The target was a BON domain-containing protein from Hymenobacter: MSTPTRPPPGSPLCPPQPDFALAERIRNRYFWSASLNNQEIEVLVEKGHATLTGTVETWLDREQATYAAYDAGASFVDNDLLISPDHGL

The starting binder was an antibody Fv: VH: QVQLQQSGPGLVKPSQTLSLTCAISGDSITNGLKSWNWIRQSPSRGLEWLGRILYMKIWINDYALSVKSRITINPDTSKNQFSLQLNSVTPEDTAVYYCARVNLELGGVFDIWGQGTLVTVSS VL: DIQMTQSPSSLSASVGDRVTITCRASQTINKLLAWYQQKPGKAPKLLIYAADTLQSGVPSRFSGSGSGTDFTLTISSLQPEDFATYYCQQNKNRWTFGQGTKVEIK

Predicted structure:
Amino acid sequence: MSTPTRPPPGSPLCPPQPDFALAERIRNRYFWSASLNNQEIEVLVEKGHATLTGTVETWLDREQATYAAYDAGASFVDNDLLISPDHGL
Amino acid sequence: QVQLQQSGPGLVKPSQTLSLTCAISGDSITNGLKSWNWIRQSPSRGLEWLGRILYMKIWINDYALSVKSRITINPDTSKNQFSLQLNSVTPEDTAVYYCARVNLELGGVFDIWGQGTLVTVSS
Amino acid sequence: DIQMTQSPSSLSASVGDRVTITCRASQTINKLLAWYQQKPGKAPKLLIYAADTLQSGVPSRFSGSGSGTDFTLTISSLQPEDFATYYCQQNKNRWTFGQGTKVEIK
Repeated sequence: MSTPTRPPPGSPLCPPQPDFALAERIRNRYFWSASLNNQEIEVLVEKGHATLTGTVETWLDREQATYAAYDAGASFVDNDLLISPDHGL
Repeated sequence: QVQLQQSGPGLVKPSQTLSLTCAISGDSITNGLKSWNWIRQSPSRGLEWLGRILYMKIWINDYALSVKSRITINPDTSKNQFSLQLNSVTPEDTAVYYCARVNLELGGVFDIWGQGTLVTVSS
Repeated sequence: DIQMTQSPSSLSASVGDRVTITCRASQTINKLLAWYQQKPGKAPKLLIYAADTLQSGVPSRFSGSGSGTDFTLTISSLQPEDFATYYCQQNKNRWTFGQGTKVEIK
């Protein structure tokens, strides 16, 4: 299965590596998210495919991290986040 | 009261596609606090999670690595149902197949199960 | 992958006995463990989640304990309707199940 993607515009800091710009958009969404900004989420993007690793506190946080990556423009998200209650608190 | 009702054929020939459907009553397939899953059980492999969908403004899929290349799970919101399609089956895919709801509020556990469908893959 | 190993594979007990089933995870799963009961020909039924929290409608003779890698399901006084196979399941990294423990009542 494939999802068509529009290449993102070049990053203001590092034009024009689309995967780098996408990874930064994903990380930025986590940074501004009240539920995700204190979580240890690592983002790797290759050819529009985002891989999420690290930990989050709840299953709902895990699914919200996937949604945010798609909302940022990922064509596919592989969510390998582990649940770790009380993480970062 | 939430119930999951499964349907689909119980006999599939090798190399064909296994297709099952799960109908939801008492809850909505677009309930963002729930995900909708397929699990199978065989004597040799035990209980195995296969994959799930959930609605969070968009449809989000996740599949077990062991079947990822062959599996598709689709929603049908108008019928409040979701499906399993597993391509290129072999006799090792013979199992009882269950649909099940994960409740994200209970920490990601399977709180409601369908009745189960024995699917036999044989010539 | 997080592997779940149950002990024993089967046991026989009399009505009224205290029954203990154990489950071990290959790595720490904190308290992210559930227990299910399955009777022949039926789907599994959730008994306990978060290692020690009883699901609504589950009799109080069932209890769970443990954290980290070692977990226990206890039936304080076995009843005839408790003849079943019991499964543990981790939910820290997706979902994997133990191989099951069959409880037979004499």

The site had two parts: a helical surface running from W59 to Y70, and a strand and loop running from D78 to P85. The antibody's heavy chain (HC) mostly covered the helical surface, while its light chain (LC) met W59 and the strand and loop. Residues marked HC or LC belong to the binder, and all others to the target. Numbering is sequential along each chain and follows no antibody scheme.

Every structure and every effect on binding here was computed, and none was measured.

## Step 1: HC I58Y

The predicted effect of HC I58Y was to reduce binding sharply relative to the starting design. The isoleucine, in CDR-H2, had packed against Y67 and Y70. A longer, rigid ring may not have fitted there, but the variant gave no reliable pose in which to check.

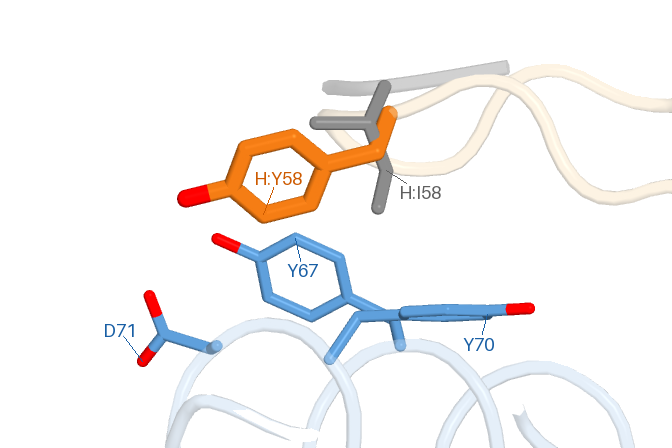
HC I58Y laid onto the earlier design's pose near Y67, Y70 and D71, with the old side chain gray, the new one orange and target residues blue. These views use one predicted model apiece and draw its polar contacts as dashes; the text counts only contacts that most of the models share.

## Step 2: LC K92L

The LC K92L complex was predicted to bind less tightly than the current lead, still the starting design. This CDR-L3 lysine had rested on L82 and I83 and made a backbone-to-backbone hydrogen bond with I83. Leucine kept the packing but lost the bond, and LC R94 lost its hydrogen bond to the N79 backbone. Hydrophobic contact alone seemed insufficient here.

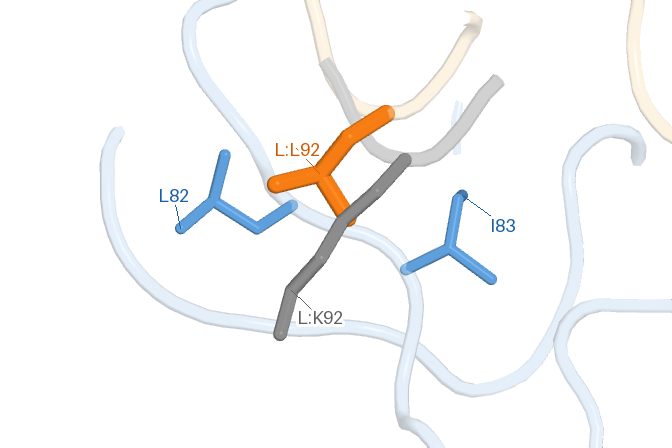
LC K92L beside L82 and I83.

## Step 3: LC K92G

Carrying LC K92G, the binder formed a stronger predicted interaction and became the current lead. Glycine gave up the side-chain packing but kept the backbone bond with I83. New hydrogen bonds joined LC N30 to the I83 backbone and LC N93 to D80. Removing the side chain may have let the loops settle into a better fit.

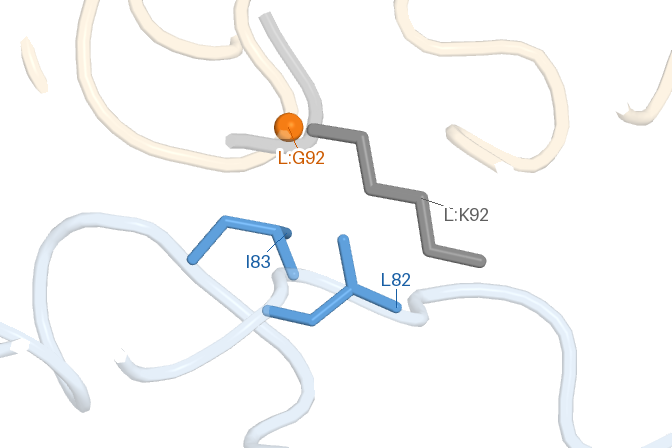
LC K92G beside L82 and I83.

## Step 4: HC R52Y

Computationally, HC R52Y bound favorably compared with the current lead, and it was carried forward. The CDR-H2 arginine had made a salt bridge with E63, but also sat close to the positive R62. Tyrosine hydrogen-bonded to both and packed on E63. A neutral hydroxyl can donate and accept, so it probably suited this mixed-charge patch by engaging both residues without the repulsion.

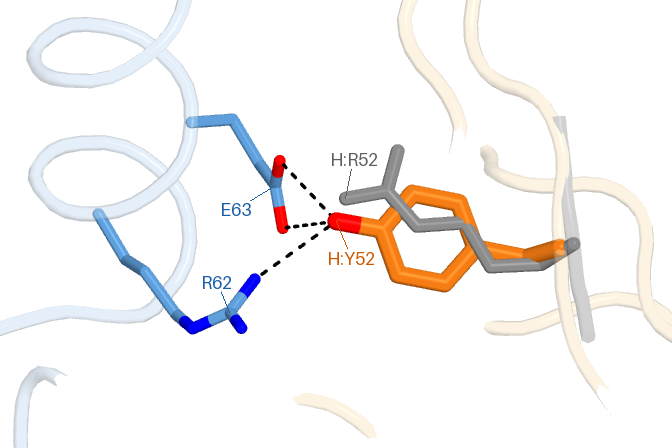
HC R52Y with R62 and E63.

## Step 5: LC N93P

For LC N93P, the computed verdict was strongly unfavorable. The asparagine had hydrogen-bonded to D80 and touched L82; proline kept only the L82 contact. The bonds from LC G92 to I83 and HC Y52 to R62 also disappeared. Proline restricts the backbone and donates no hydrogen bond, so it likely disturbed more than its own position.

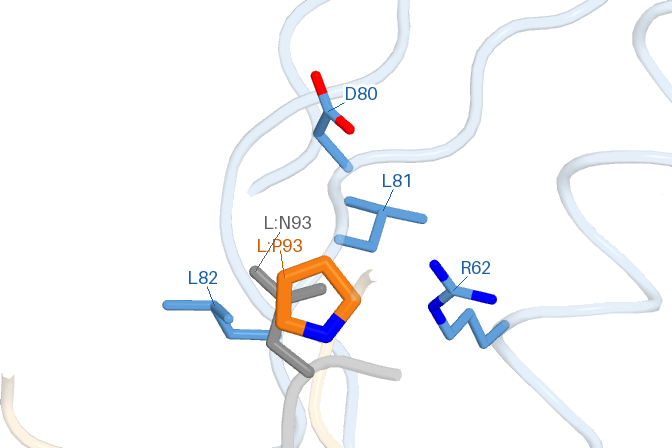
LC N93P among R62, D80, L81 and L82.

## Step 6: HC G108N

What HC G108N did to predicted binding was weaken it greatly. The CDR-H3 glycine had only grazed W59, whereas asparagine packed against it. That added contact did not explain the loss, though the loop may have needed glycine's small size or flexibility.

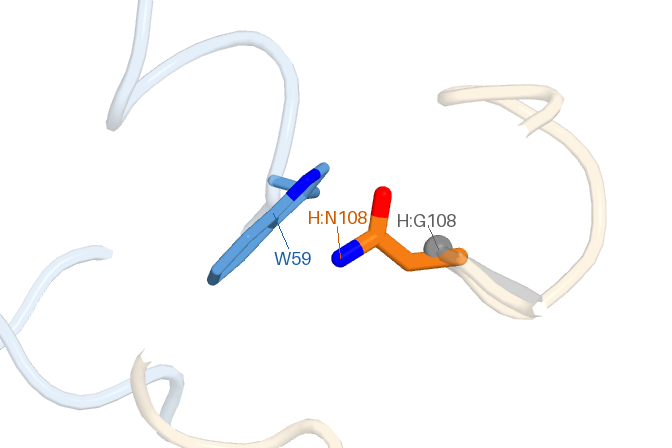
HC G108N next to W59.

## Step 7: LC R94F

The complex with LC R94F was expected to be looser than that of the current lead. Although near the like-charged R62, this CDR-L3 arginine had formed salt bridges with D78 and D80 and a hydrogen bond to the N79 backbone. Phenylalanine merely packed on R62. Here, unlike at HC 52, the arginine's attractions apparently outweighed the repulsion.

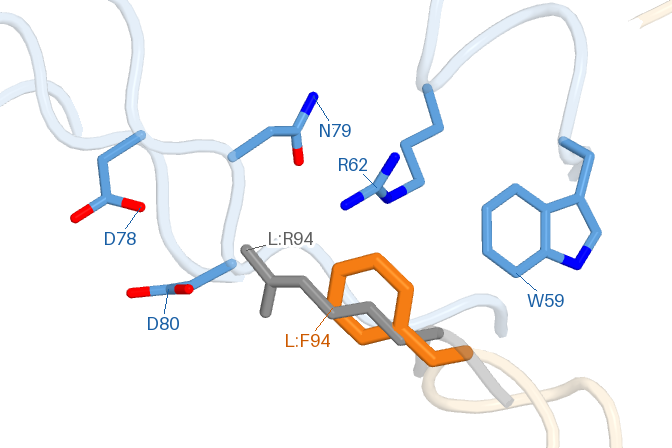
LC R94F with W59, R62, D78, N79 and D80.

## Step 8: HC L54F/M56W

With HC L54F/M56W, the modelled interaction was weaker than the current lead's. At HC 54, phenylalanine packed on E63 as leucine had. At HC 56, methionine had spanned E63, Q64 and Y67, while tryptophan reached only Y67. A flexible chain may follow this helix better than a broad ring, although neither change was tried alone.

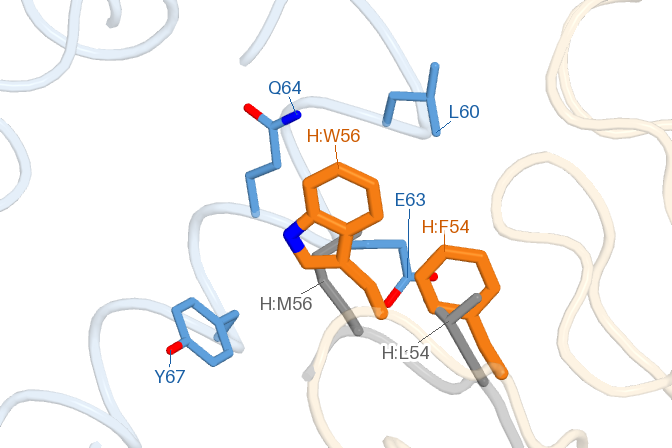
HC L54F/M56W along L60, E63, Q64 and Y67.

## Step 9: LC L32F

In the prediction, LC L32F compared unfavorably with the current lead. The CDR-L1 leucine had touched both I83 and P85, and phenylalanine retained only I83. The larger ring seemed a poorer match for this stretch of the target's loop.

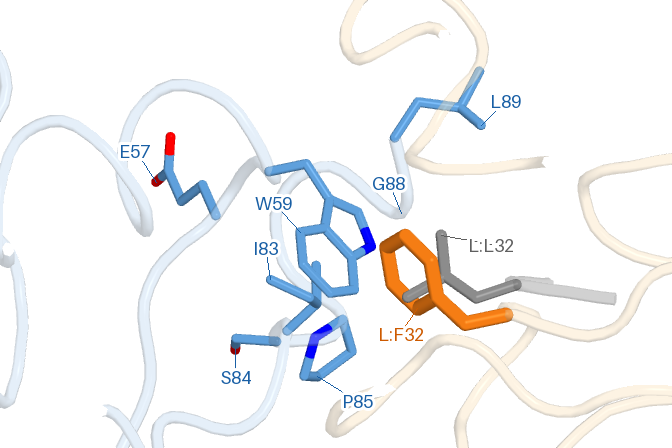
LC L32F near I83, S84 and P85.

## Step 10: LC W95V

The predicted verdict on LC W95V was unfavorable. The CDR-L3 tryptophan had packed against W59, but valine made no lasting contact with the target. HC L104 lost its hold on W59 too, although LC N91 gained some packing there. Valine was probably too short to help enclose the target's large ring.

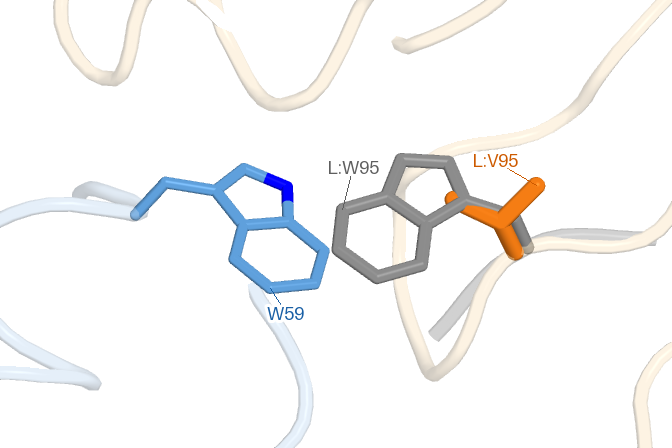
LC W95V next to W59.

## Step 11: LC R94S

LC R94S reduced predicted binding. Serine only brushed W59, abandoning the arginine's links to D78, N79 and D80. R62 also lost its hydrogen bond with HC Y52 and its salt bridge with HC D62. With a ring and a small polar group both faring worse, the position appeared to need reach and positive charge.

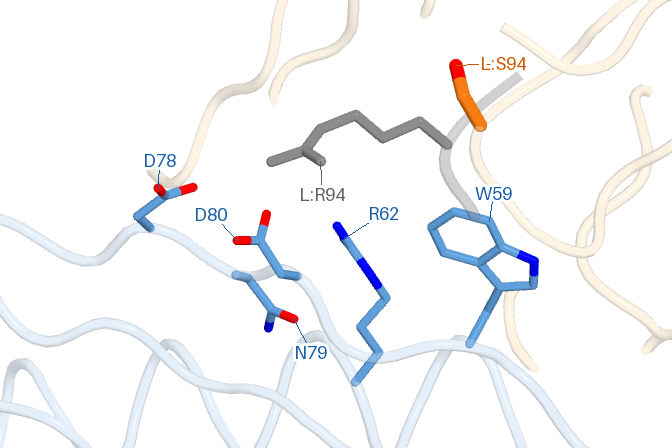
LC R94S with W59, R62, D78, N79 and D80.

## Step 12: HC G107T

The HC G107T complex was predicted to bind about as tightly as the current lead, which stayed in place. Both glycine and threonine made only glancing contact with W59. This CDR-H3 position seemed to have room for a small side chain, but gained nothing from it.

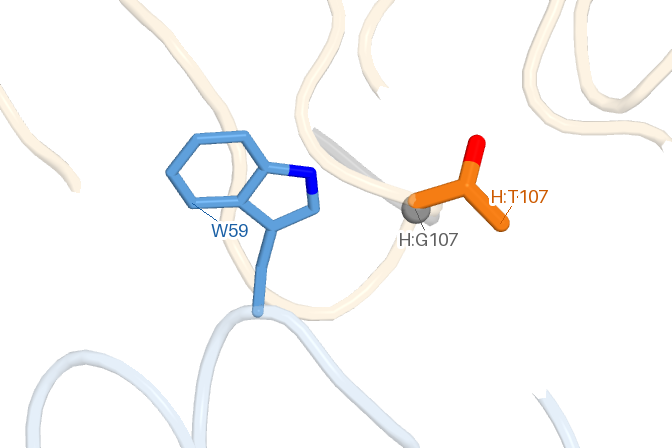
HC G107T next to W59.

## Step 13: HC L104V

Carrying HC L104V, the binder made a weaker computed interaction than the current lead. The CDR-H3 leucine had packed on W59. Valine touched both W59 and L60, but HC L33 lost its own contact with L60. The shorter side chain may simply have rearranged this hydrophobic cluster into a less snug one.

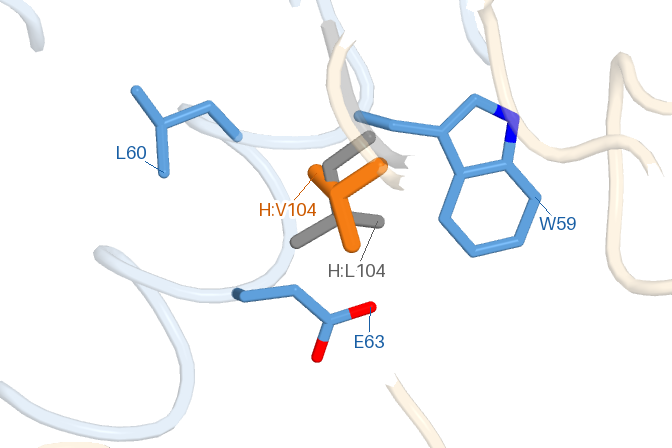
HC L104V with W59, L60 and E63.

## Step 14: LC L32N/N93K

Computationally, LC L32N/N93K bound better and took over as the current lead. At LC 32, asparagine gave up leucine's contact with P85, but kept the packing on I83 and added a hydrogen bond to its backbone. At LC 93, lysine replaced the hydrogen bond to D80 with a salt bridge and lay along D80, L81 and L82. HC L104 also picked up L60. Both new residues plausibly suited an acidic loop with an accessible backbone, but their contributions could not be separated.

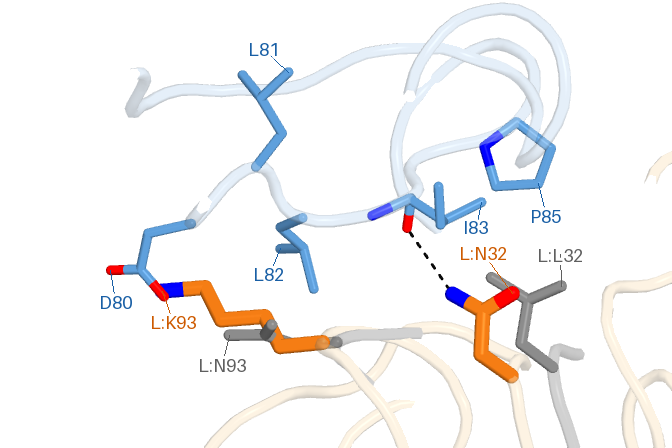
LC L32N/N93K along D80, L81, L82, I83 and P85.

## Step 15: HC G108E/LC R94L

For HC G108E/LC R94L, the modelled verdict was heavily unfavorable. Glutamate packed on W59 and hydrogen-bonded to it, where glycine had hardly made contact. Leucine lost the arginine's salt bridge with D78 and its bond to the N79 backbone, and HC L104 came away from E63. Other substitutions at each position had already lowered predicted binding, so either change could have contributed.

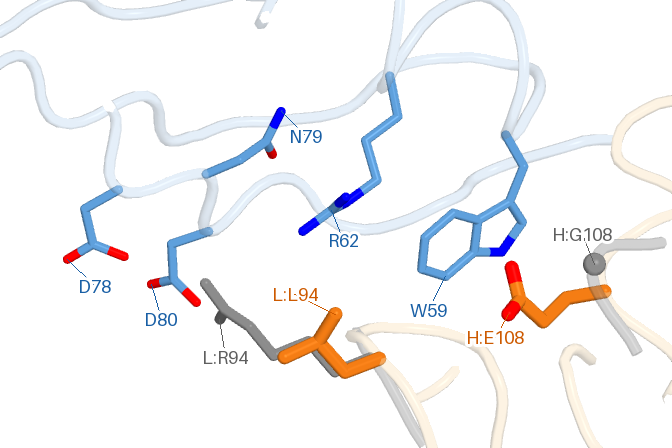
HC G108E/LC R94L with W59, R62, D78, N79 and D80.

## Step 16: HC L33W/LC G92L

The predicted effect of HC L33W/LC G92L was a steep drop in binding. The CDR-H1 leucine had packed on L60, and the glycine had paired its backbone with that of I83. No dependable pose emerged for the variant. Both changes added bulk, and leucine at LC 92 had fared poorly before, but the cause remained uncertain.

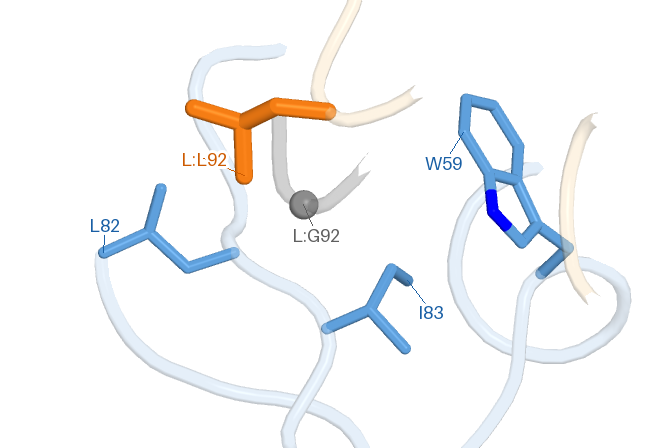
LC G92L near W59, L82 and I83.

## Step 17: LC N32G

The LC N32G complex was predicted to bind less tightly than the current lead. Glycine lost both the asparagine's packing on I83 and its hydrogen bond to that residue's backbone. LC N30 lost its bond to I83 as well, suggesting that the two asparagines had held the loop together.

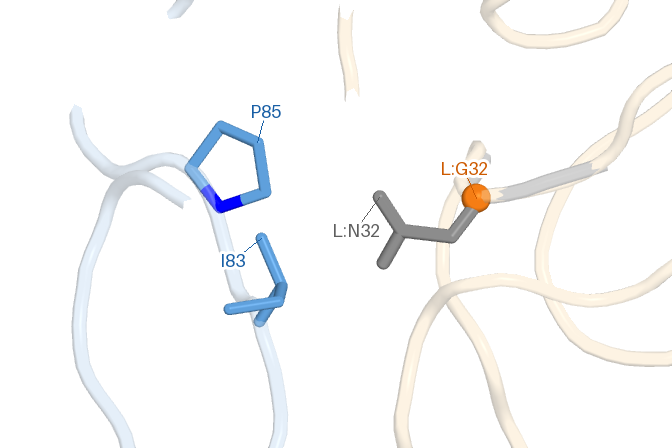
LC N32G near I83 and P85.

## The resulting design

The best design came from step 14 and carried HC R52Y with LC L32N/K92G/N93K. Its interface was modelled with confidence, and its predicted binding was far better than at the start.

Its sequence was: VH: QVQLQQSGPGLVKPSQTLSLTCAISGDSITNGLKSWNWIRQSPSRGLEWLGYILYMKIWINDYALSVKSRITINPDTSKNQFSLQLNSVTPEDTAVYYCARVNLELGGVFDIWGQGTLVTVSS VL: DIQMTQSPSSLSASVGDRVTITCRASQTINKNLAWYQQKPGKAPKLLIYAADTLQSGVPSRFSGSGSGTDFTLTISSLQPEDFATYYCQQNGKRWTFGQGTKVEIK

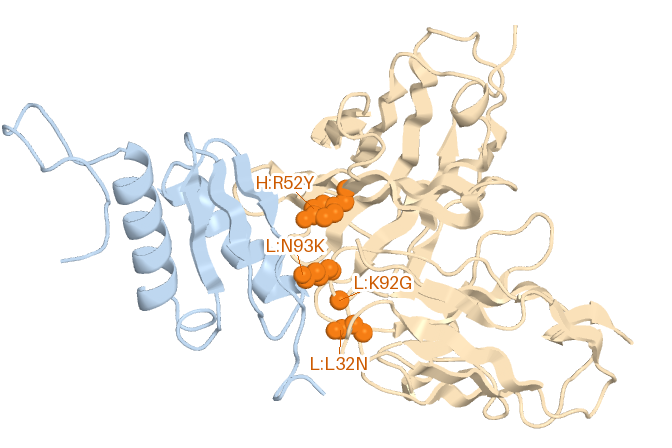
The whole final complex, with the target pale blue, the binder pale orange and the side chains that differ from the start as orange spheres.

## What this target wants

Along the helix, the predictions favored hydrophobic side chains of the original size: LC W95 and HC L104 around W59, HC L33 on L60, and HC M56 and HC I58 against Y67. At the oppositely charged R62 and E63, they preferred a neutral tyrosine at HC 52 to arginine.

Along the strand and loop, they favored positive charge and backbone hydrogen bonds. LC R94 paired with D78, LC K93 paired with D80, and LC N30, LC N32 and LC G92 all bonded to the backbone of I83.

The predictions argued against larger aromatics at HC 58, LC 32 and the HC 54/56 pair, and against shrinking LC W95 or HC L104. They also disfavored leucine at LC 92, proline at LC 93, removing the side chain at LC 32, losing the arginine at LC 94, and replacing the glycine at HC 108.